The site on this PilN domain-containing protein from Kluyvera intermedia posed a mixed chemical problem. An exposed strand edge offered backbone groups for hydrogen bonding, while beside it lay a hydrophobic surface bordered by a helix and by charged side chains. The starting design, a 71-residue minibinder, met these mainly with its second strand and second helix. All structures, and all verdicts on whether binding rose, fell or held, came from computation rather than measurement.

Target sequence: MSQQLAERVQQRNAQRLQSAQLRQRQAGRQKTQAWSSRLTQLAEKLPAPAWLTALSYRDGVLSLTGTLTQFSAFSILDEGFASVADFLSGQAEKIQRDSEGLWLFEYQLREDVGYETP

Starting binder sequence: GLVIDKNGNPFEIDLSREELLEFAKRVYGLTELSDEDYHKVNRALIKESAKEMEVIMEILMEEEEKRRALN

Folding the sequences together gives this model.
């Protein structure tokens, strides 16, 4: 009697642990799939006169550097990047014309690092 | 190229002209890029890097689980 009860408790605890481990793995896969989806969407938002030269991510900030052949494409790019899910805000940090007449830009997309509700 | 740490934070993706030409040569067999091709290849490399990141991050998660199991 008491041995059977102890075995049932141990089995239940093992099942809870297995379920927690599975949820943790799924959360990790969702994060990696989210980055794949985010980068794919950013690529889809690039207008024809634009391309990226680098992407970097650190501590909730995605930094994009790139080139425009026409300054008029920046507003299309700005609107497109702002529409990507999971980013709260985007802004240009630098836009300047190089010696060859191309427009160089650095753009930042910021995630909400954390939202504290009082 | 793609540079990423074990946690996916930070990461960097190099999309320089040299990287684009290497990708286009490997995947499309192109030896040079027109301006129109450049845009398309740039988008394609971003998407391929996203897929590569997903694979690398999954491997890093598996290695972390093995490390915890040894402790």

Each mutant was built on the template, meaning the best design up to that point.

## Mutant 1

Changing phenylalanine 11 to tryptophan and glutamate 54 to glutamine was computed to be favorable. On the binder's strand, the larger ring kept the target's Trp35, Tyr57 and Leu62 and also reached Leu39 and Leu55, plausibly covering more hydrophobic surface. Binder helix position 54 shifted from target Thr32 to Ser36. Neither substitution was tested alone, and both entered the template.

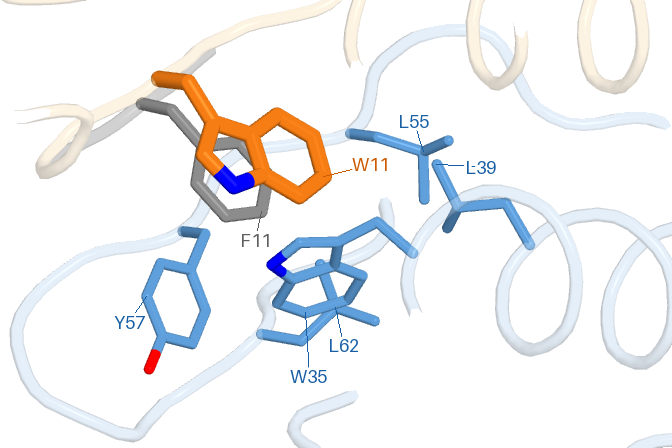
Phenylalanine 11 (gray, old) to tryptophan (orange, new), with target Trp35, Leu39, Leu55, Tyr57 and Leu62 in blue. These views use one predicted model apiece and draw its polar contacts as dashes; the text counts only contacts that most of the models share.

## Mutant 2

With alanine 50 to isoleucine and glutamate 58 to aspartate, the design underperformed in silico and was dropped. Binder Ile50 touched target Ser36 and Leu39 as alanine had, and position 58 remained peripheral. Further along the helix, binder His39 lost its hydrogen bonds to the backbone of target Pro47 and Ala50, so the added bulk may have displaced the helix.

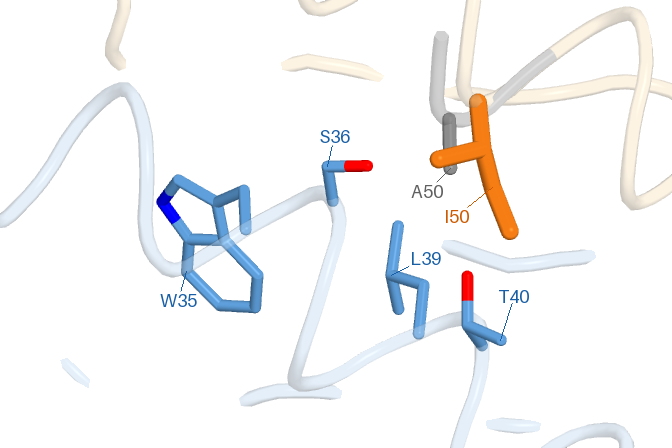
Alanine 50 to isoleucine, near target Ser36 and Leu39.

## Mutant 3

Tyrosine 38 to phenylalanine and glutamate 65 to leucine left predicted binding about the same. Binder position 38 lost steady contact with target Trp51, while Leu65, late in the same helix, settled against target Gln24 and Arg25. These effects either offset each other or mattered little, and the template stood.

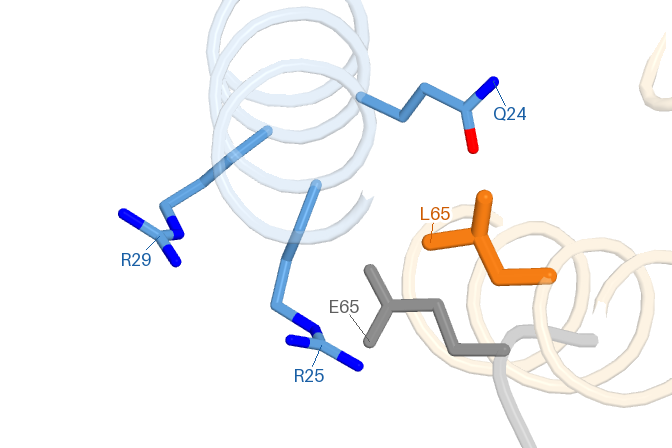
Glutamate 65 to leucine, beside target Gln24, Arg25 and Arg29.

## Mutant 4

Leucine 15 to serine plus isoleucine 46 to phenylalanine was expected to hurt badly, and was rejected. In the template, binder loop residue Leu15 lay against target Leu52, Thr53 and Leu55, and binder Ile46 against target Leu39, Ala43 and Leu52. The mutant could not be placed reliably, so lost hydrophobic cover and crowding by the ring were only possible explanations.

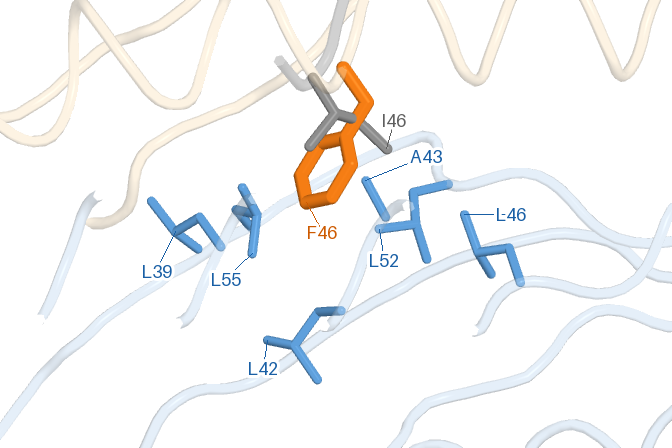
Isoleucine 46 to phenylalanine, among target Leu39, Ala43, Leu52 and Leu55.

## Mutant 5

Leucine 15 to phenylalanine, with arginine 43 to valine, was computed to be roughly neutral and was not kept. Binder Phe15 preserved the backbone hydrogen bond to target Thr53 and traded target Leu52 for Ala54. Binder Val43 rested on target Ala43, whose backbone the arginine had hydrogen-bonded. Position 15 apparently accepted another large hydrophobic residue.

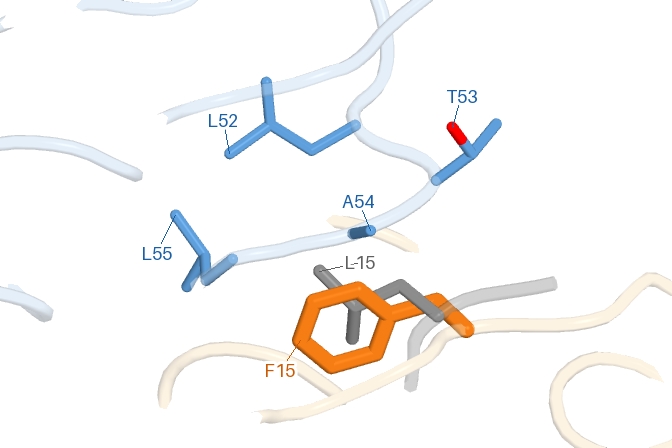
Leucine 15 to phenylalanine, along target Leu52, Thr53, Ala54 and Leu55.

## Mutant 6

The mutant carrying isoleucine 46 to histidine and glutamine 54 to valine was expected to be a far weaker binder. No trustworthy pose emerged, and the template was retained. A polar ring would plausibly sit poorly against target Leu39, Ala43 and Leu52, where isoleucine had been, although replacing the glutamine beside target Ser36 could also have contributed.

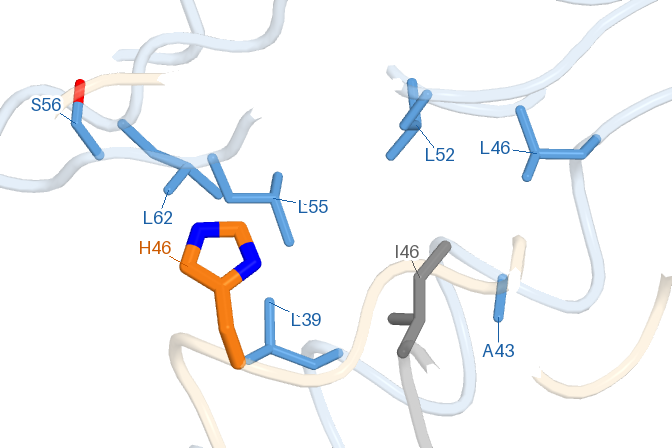
Isoleucine 46 to histidine, laid onto the earlier design's pose near target Leu39, Ala43 and Leu52.

## Mutant 7

Aspartate 35 to tyrosine and methionine 61 to phenylalanine together outperformed the template in silico. Binder Asp35 had made no lasting contact, whereas tyrosine reached target Trp51, Thr69 and Leu102. Toward the helix's other end, binder position 61 moved from target Arg25 and Gly28 to Arg29. The newly covered patch was an appealing explanation, but the contributions were not separated. Both substitutions were carried forward.

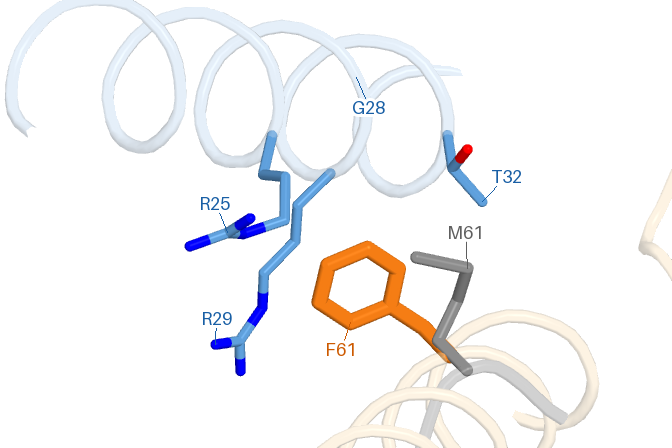
Methionine 61 to phenylalanine, facing target Arg25, Gly28 and Arg29.

## Mutant 8

Returning tryptophan 11 to phenylalanine while changing glutamine 54 to isoleucine was computed to be unfavorable, and the template stayed. The smaller ring no longer reached target Leu55, and binder position 54 kept target Ser36 but lost Gln33. Among other shifts, binder Asn9 released target Asp59 and binder Phe61 left target Arg29, so no single cause could be assigned.

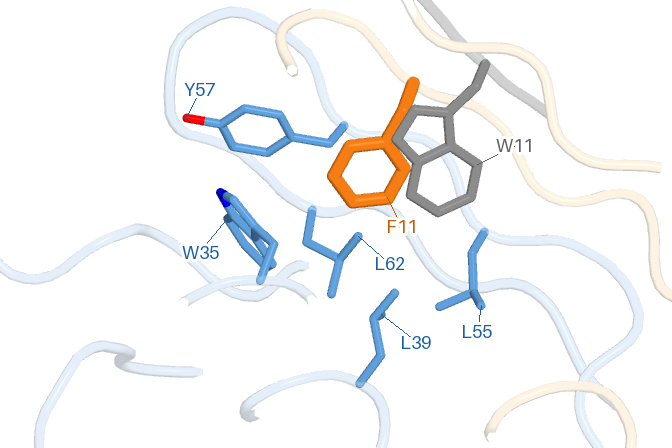
Tryptophan 11 to phenylalanine, with target Trp35, Leu55 and Tyr57.

## Mutant 9

Tyrosine 38 to glutamine and glutamate 65 to leucine were expected neither to help nor to hurt as a pair. Binder Gln38 stayed against target Trp51 and added a hydrogen bond to it, binder Leu65 leaned on target Arg25, and binder Glu62 gained a salt bridge with target Arg29. The extra contacts brought no evident advantage, and neither substitution was adopted.

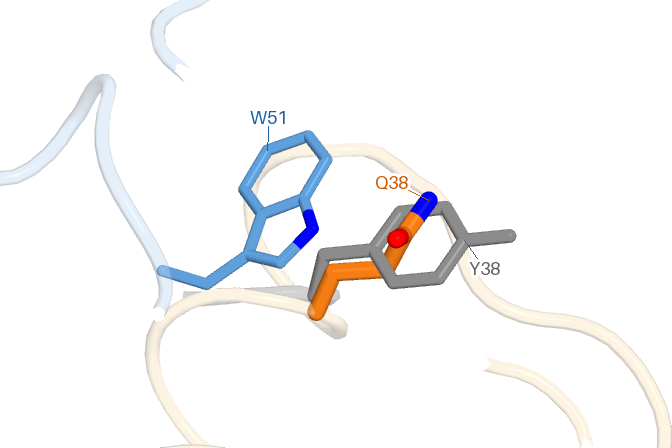
Tyrosine 38 to glutamine, next to target Trp51.

## Mutant 10

After proline 10 to glutamine and tyrosine 38 to isoleucine, the design roughly matched the template in silico and did not replace it. Binder Gln10 added a hydrogen bond to target Arg58, while its loop neighbor Asn9 lost those to target Asp59, perhaps an even trade. Binder Ile38 still touched target Trp51, a contact that evidently needed no aromatic ring.

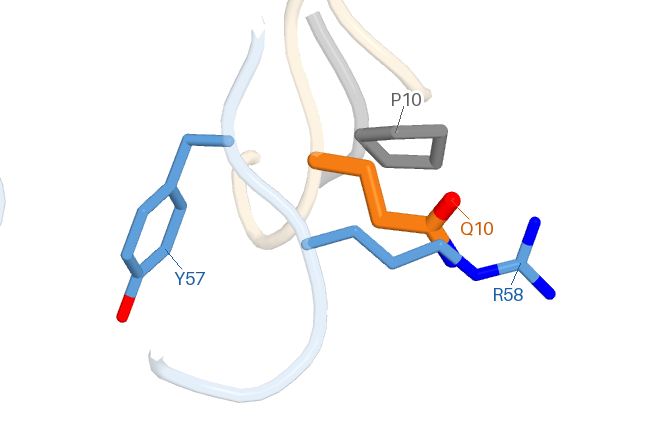
Proline 10 to glutamine, by target Tyr57 and Arg58.

## Mutant 11

Asparagine 9 to aspartate, combined with isoleucine 46 to tyrosine, was expected to hurt and was set aside. Binder Asp9 brought a negative charge close to target Asp59. Binder Tyr46 kept isoleucine's partners, reached target Leu55 and hydrogen-bonded to the backbone of target Leu39, but binder Lys47 lost its salt bridge with target Glu44. Repulsion, ring bulk or both may have outweighed the gains.

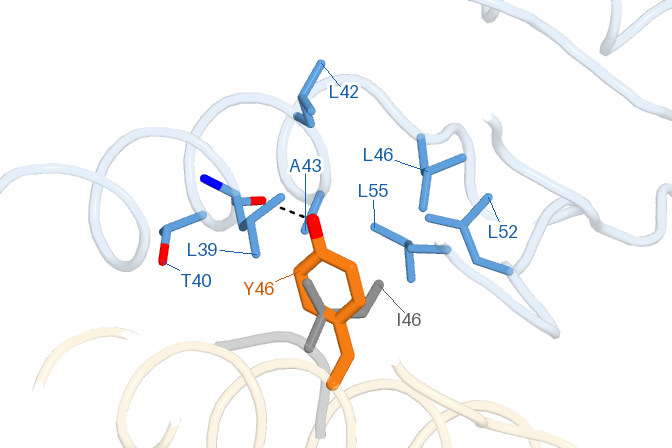
Isoleucine 46 to tyrosine, among target Leu39, Ala43, Leu52 and Leu55.

## Mutant 12

Aspartate 14 to valine and isoleucine 46 to alanine gave what was expected to be a weaker binder, so the template held. Binder strand position 14 only grazed the target in either form. Binder Ala46 lost target Leu39 and Leu52 and scarcely reached Ala43, suggesting that a methyl group left this hydrophobic space underfilled.

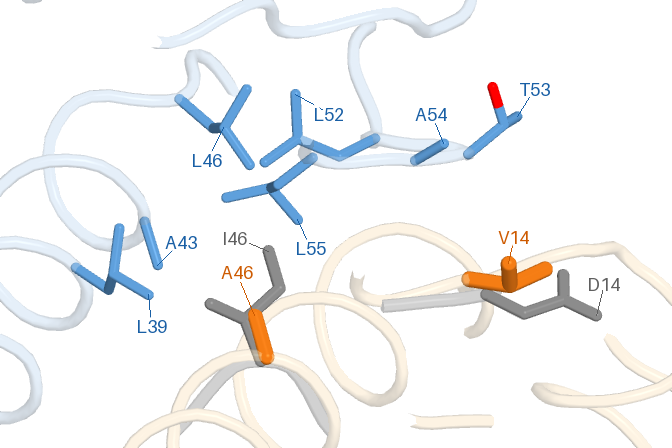
Isoleucine 46 to alanine and aspartate 14 to valine, with target Leu39, Ala43, Leu52 and Thr53.

## Mutant 13

With isoleucine 13 to tryptophan and arginine 43 to asparagine, the mutant underperformed severely in silico and was discarded. Binder Trp13 maintained strand pairing with target Leu55 and also touched Leu39, while binder Asn43 reproduced arginine's contacts with target Ala43. The contacts did not explain so large a decline.

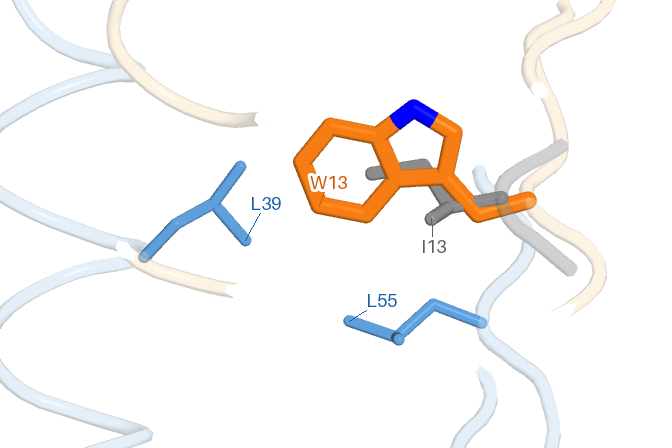
Isoleucine 13 to tryptophan, against target Leu39 and Leu55.

## Mutant 14

Histidine 39 to asparagine and arginine 43 to lysine made little computed difference, leaving the template unchanged. Binder His39 had hydrogen-bonded to the target's loop backbone at Leu46 and Pro47, and asparagine did similar work at target Pro47 and Ala50. Binder Lys43 bonded to the backbone of target Leu46 instead of Ala43. One set of donors seemed able to stand in for another.

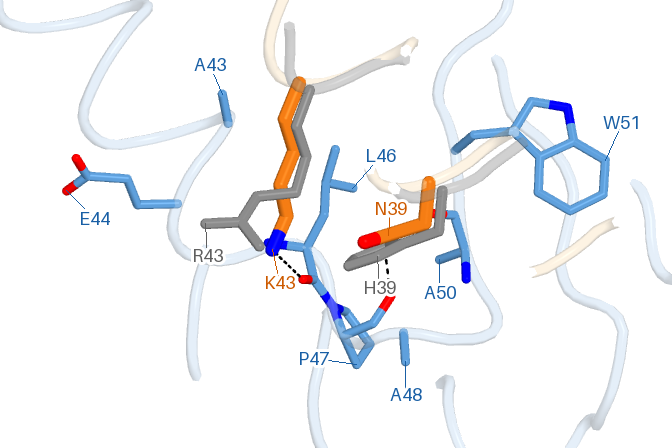
Histidine 39 to asparagine and arginine 43 to lysine, around target Ala43, Leu46, Pro47 and Ala50.

## Mutant 15

Proline 10 to valine with tyrosine 38 to glutamine came out about level in silico and was not retained. Binder Val10 took over proline's contact with target Arg58, and binder Gln38 again hydrogen-bonded to target Trp51. Binder Asn9 lost its bonds to target Asp59 without a net penalty, suggesting that they were dispensable.

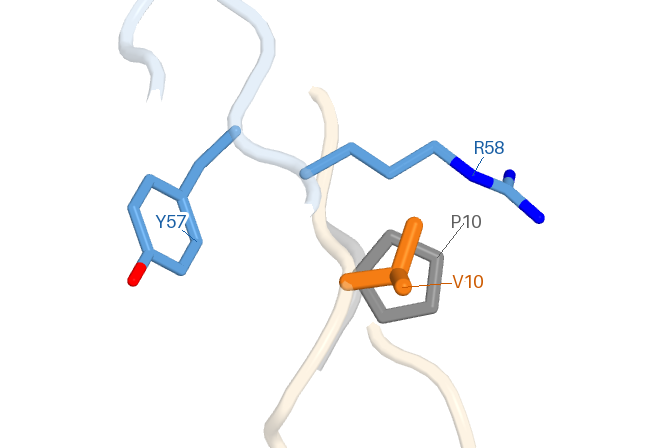
Proline 10 to valine, by target Tyr57 and Arg58.

## Mutant 16

Changing tryptophan 11 to tyrosine and histidine 39 to tyrosine was computed to be strongly unfavorable. Binder Tyr11 kept its backbone bond with target Tyr57 but none of tryptophan's packing, perhaps because a hydroxyl suited that nonpolar surface poorly. Binder Tyr39 touched only target Ala48 and made no hydrogen bonds to the loop. Strand and helix had both lost contacts, and the pair was dropped.

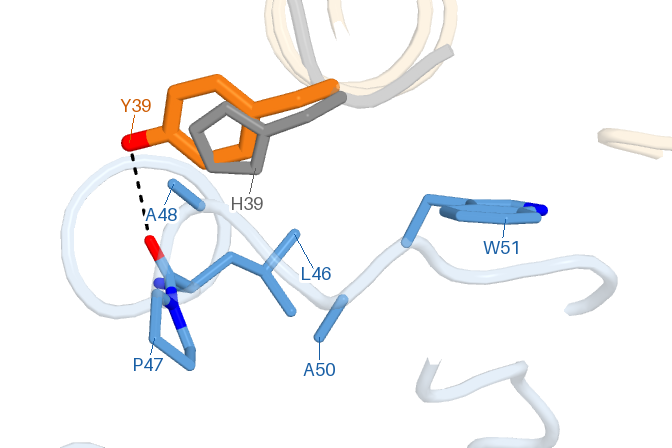
Histidine 39 to tyrosine, near target Leu46, Pro47 and Ala48.

## Mutant 17

Histidine 39 to isoleucine plus arginine 43 to asparagine underperformed in silico and went no further. Lacking a side-chain donor, binder Ile39 gave up the bonds to target Leu46 and Pro47 and touched only Ala48. Binder Asn43 stayed against target Ala43 without hydrogen-bonding to it. Leaving these backbone groups unpartnered was a plausible cost.

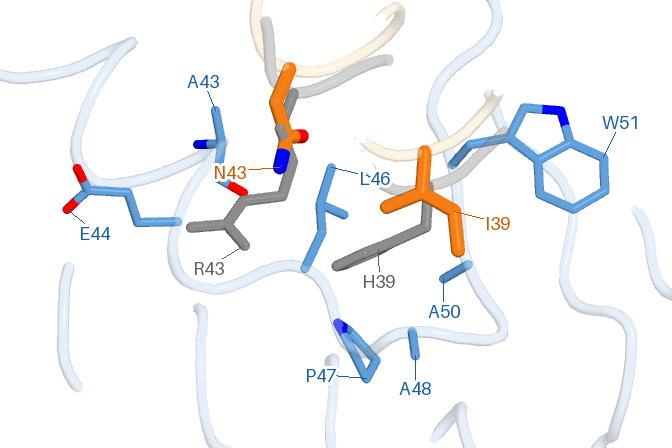
Histidine 39 to isoleucine and arginine 43 to asparagine, around target Ala43, Leu46, Pro47 and Ala48.

## Mutant 18

Tryptophan 11 to phenylalanine, now with arginine 43 to lysine, was expected to hurt, and the template remained. Binder Phe11 lost target Leu39 and Leu55, while binder Lys43 exchanged the hydrogen bond to target Ala43 for a salt bridge with Glu44. Since lysine had been tolerated in mutant 14, the smaller ring was the likelier cause.

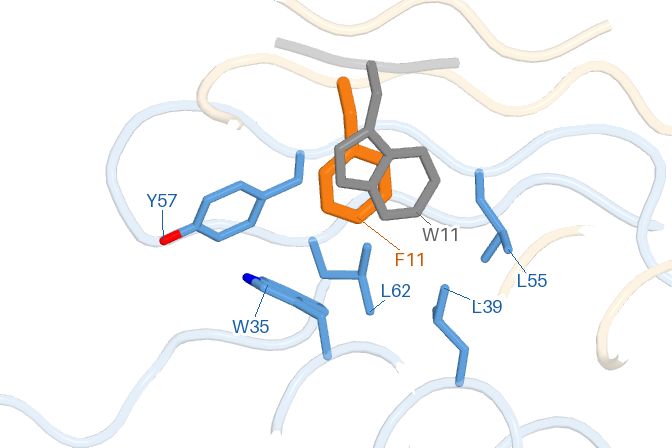
Tryptophan 11 to phenylalanine, with target Trp35, Leu39, Leu55, Tyr57 and Leu62.

## The final design and the target's preferences

The best design was mutant 7, which far outperformed the start in silico. It carried phenylalanine 11 to tryptophan, aspartate 35 to tyrosine, glutamate 54 to glutamine and methionine 61 to phenylalanine.

Final binder sequence: GLVIDKNGNPWEIDLSREELLEFAKRVYGLTELSYEDYHKVNRALIKESAKEMQVIMEILFEEEEKRRALN

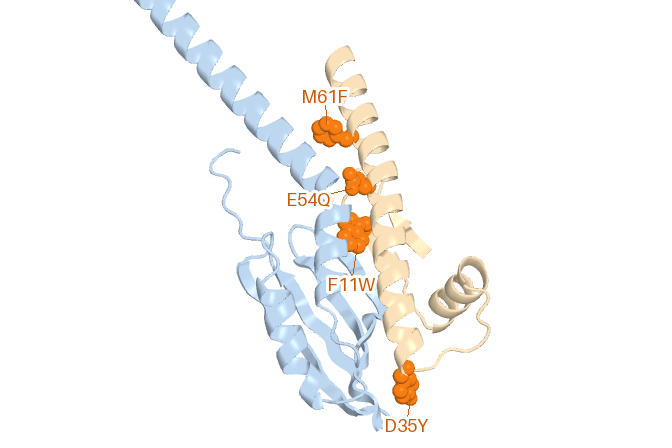
The final complex, with the target pale blue, the binder pale orange and side chains differing from the start as orange spheres.

Because substitutions came in pairs, the preferences at single positions remained inferences. The predictions favored a binder whose backbone at positions 11, 13, 15 and 16 paired with the target's strand at Tyr57, Leu55 and Thr53. Over the adjoining hydrophobic surface, they favored tryptophan at binder position 11, isoleucine at 13 and 46, leucine or phenylalanine at 15, and a small alanine at 50. The target's loop around Pro47 was best served by a donor, histidine or asparagine, at binder position 39. Aromatic residues at binder positions 35 and 61 were favored together, while 10, 38 and 65 tolerated variety.

The predictions argued against designs that shrank the ring at binder position 11, placed alanine or a ring at 46, added bulk at 13 or 50, put serine at 15, broke the hydrogen bonds from 39, or set a negative charge beside target Asp59.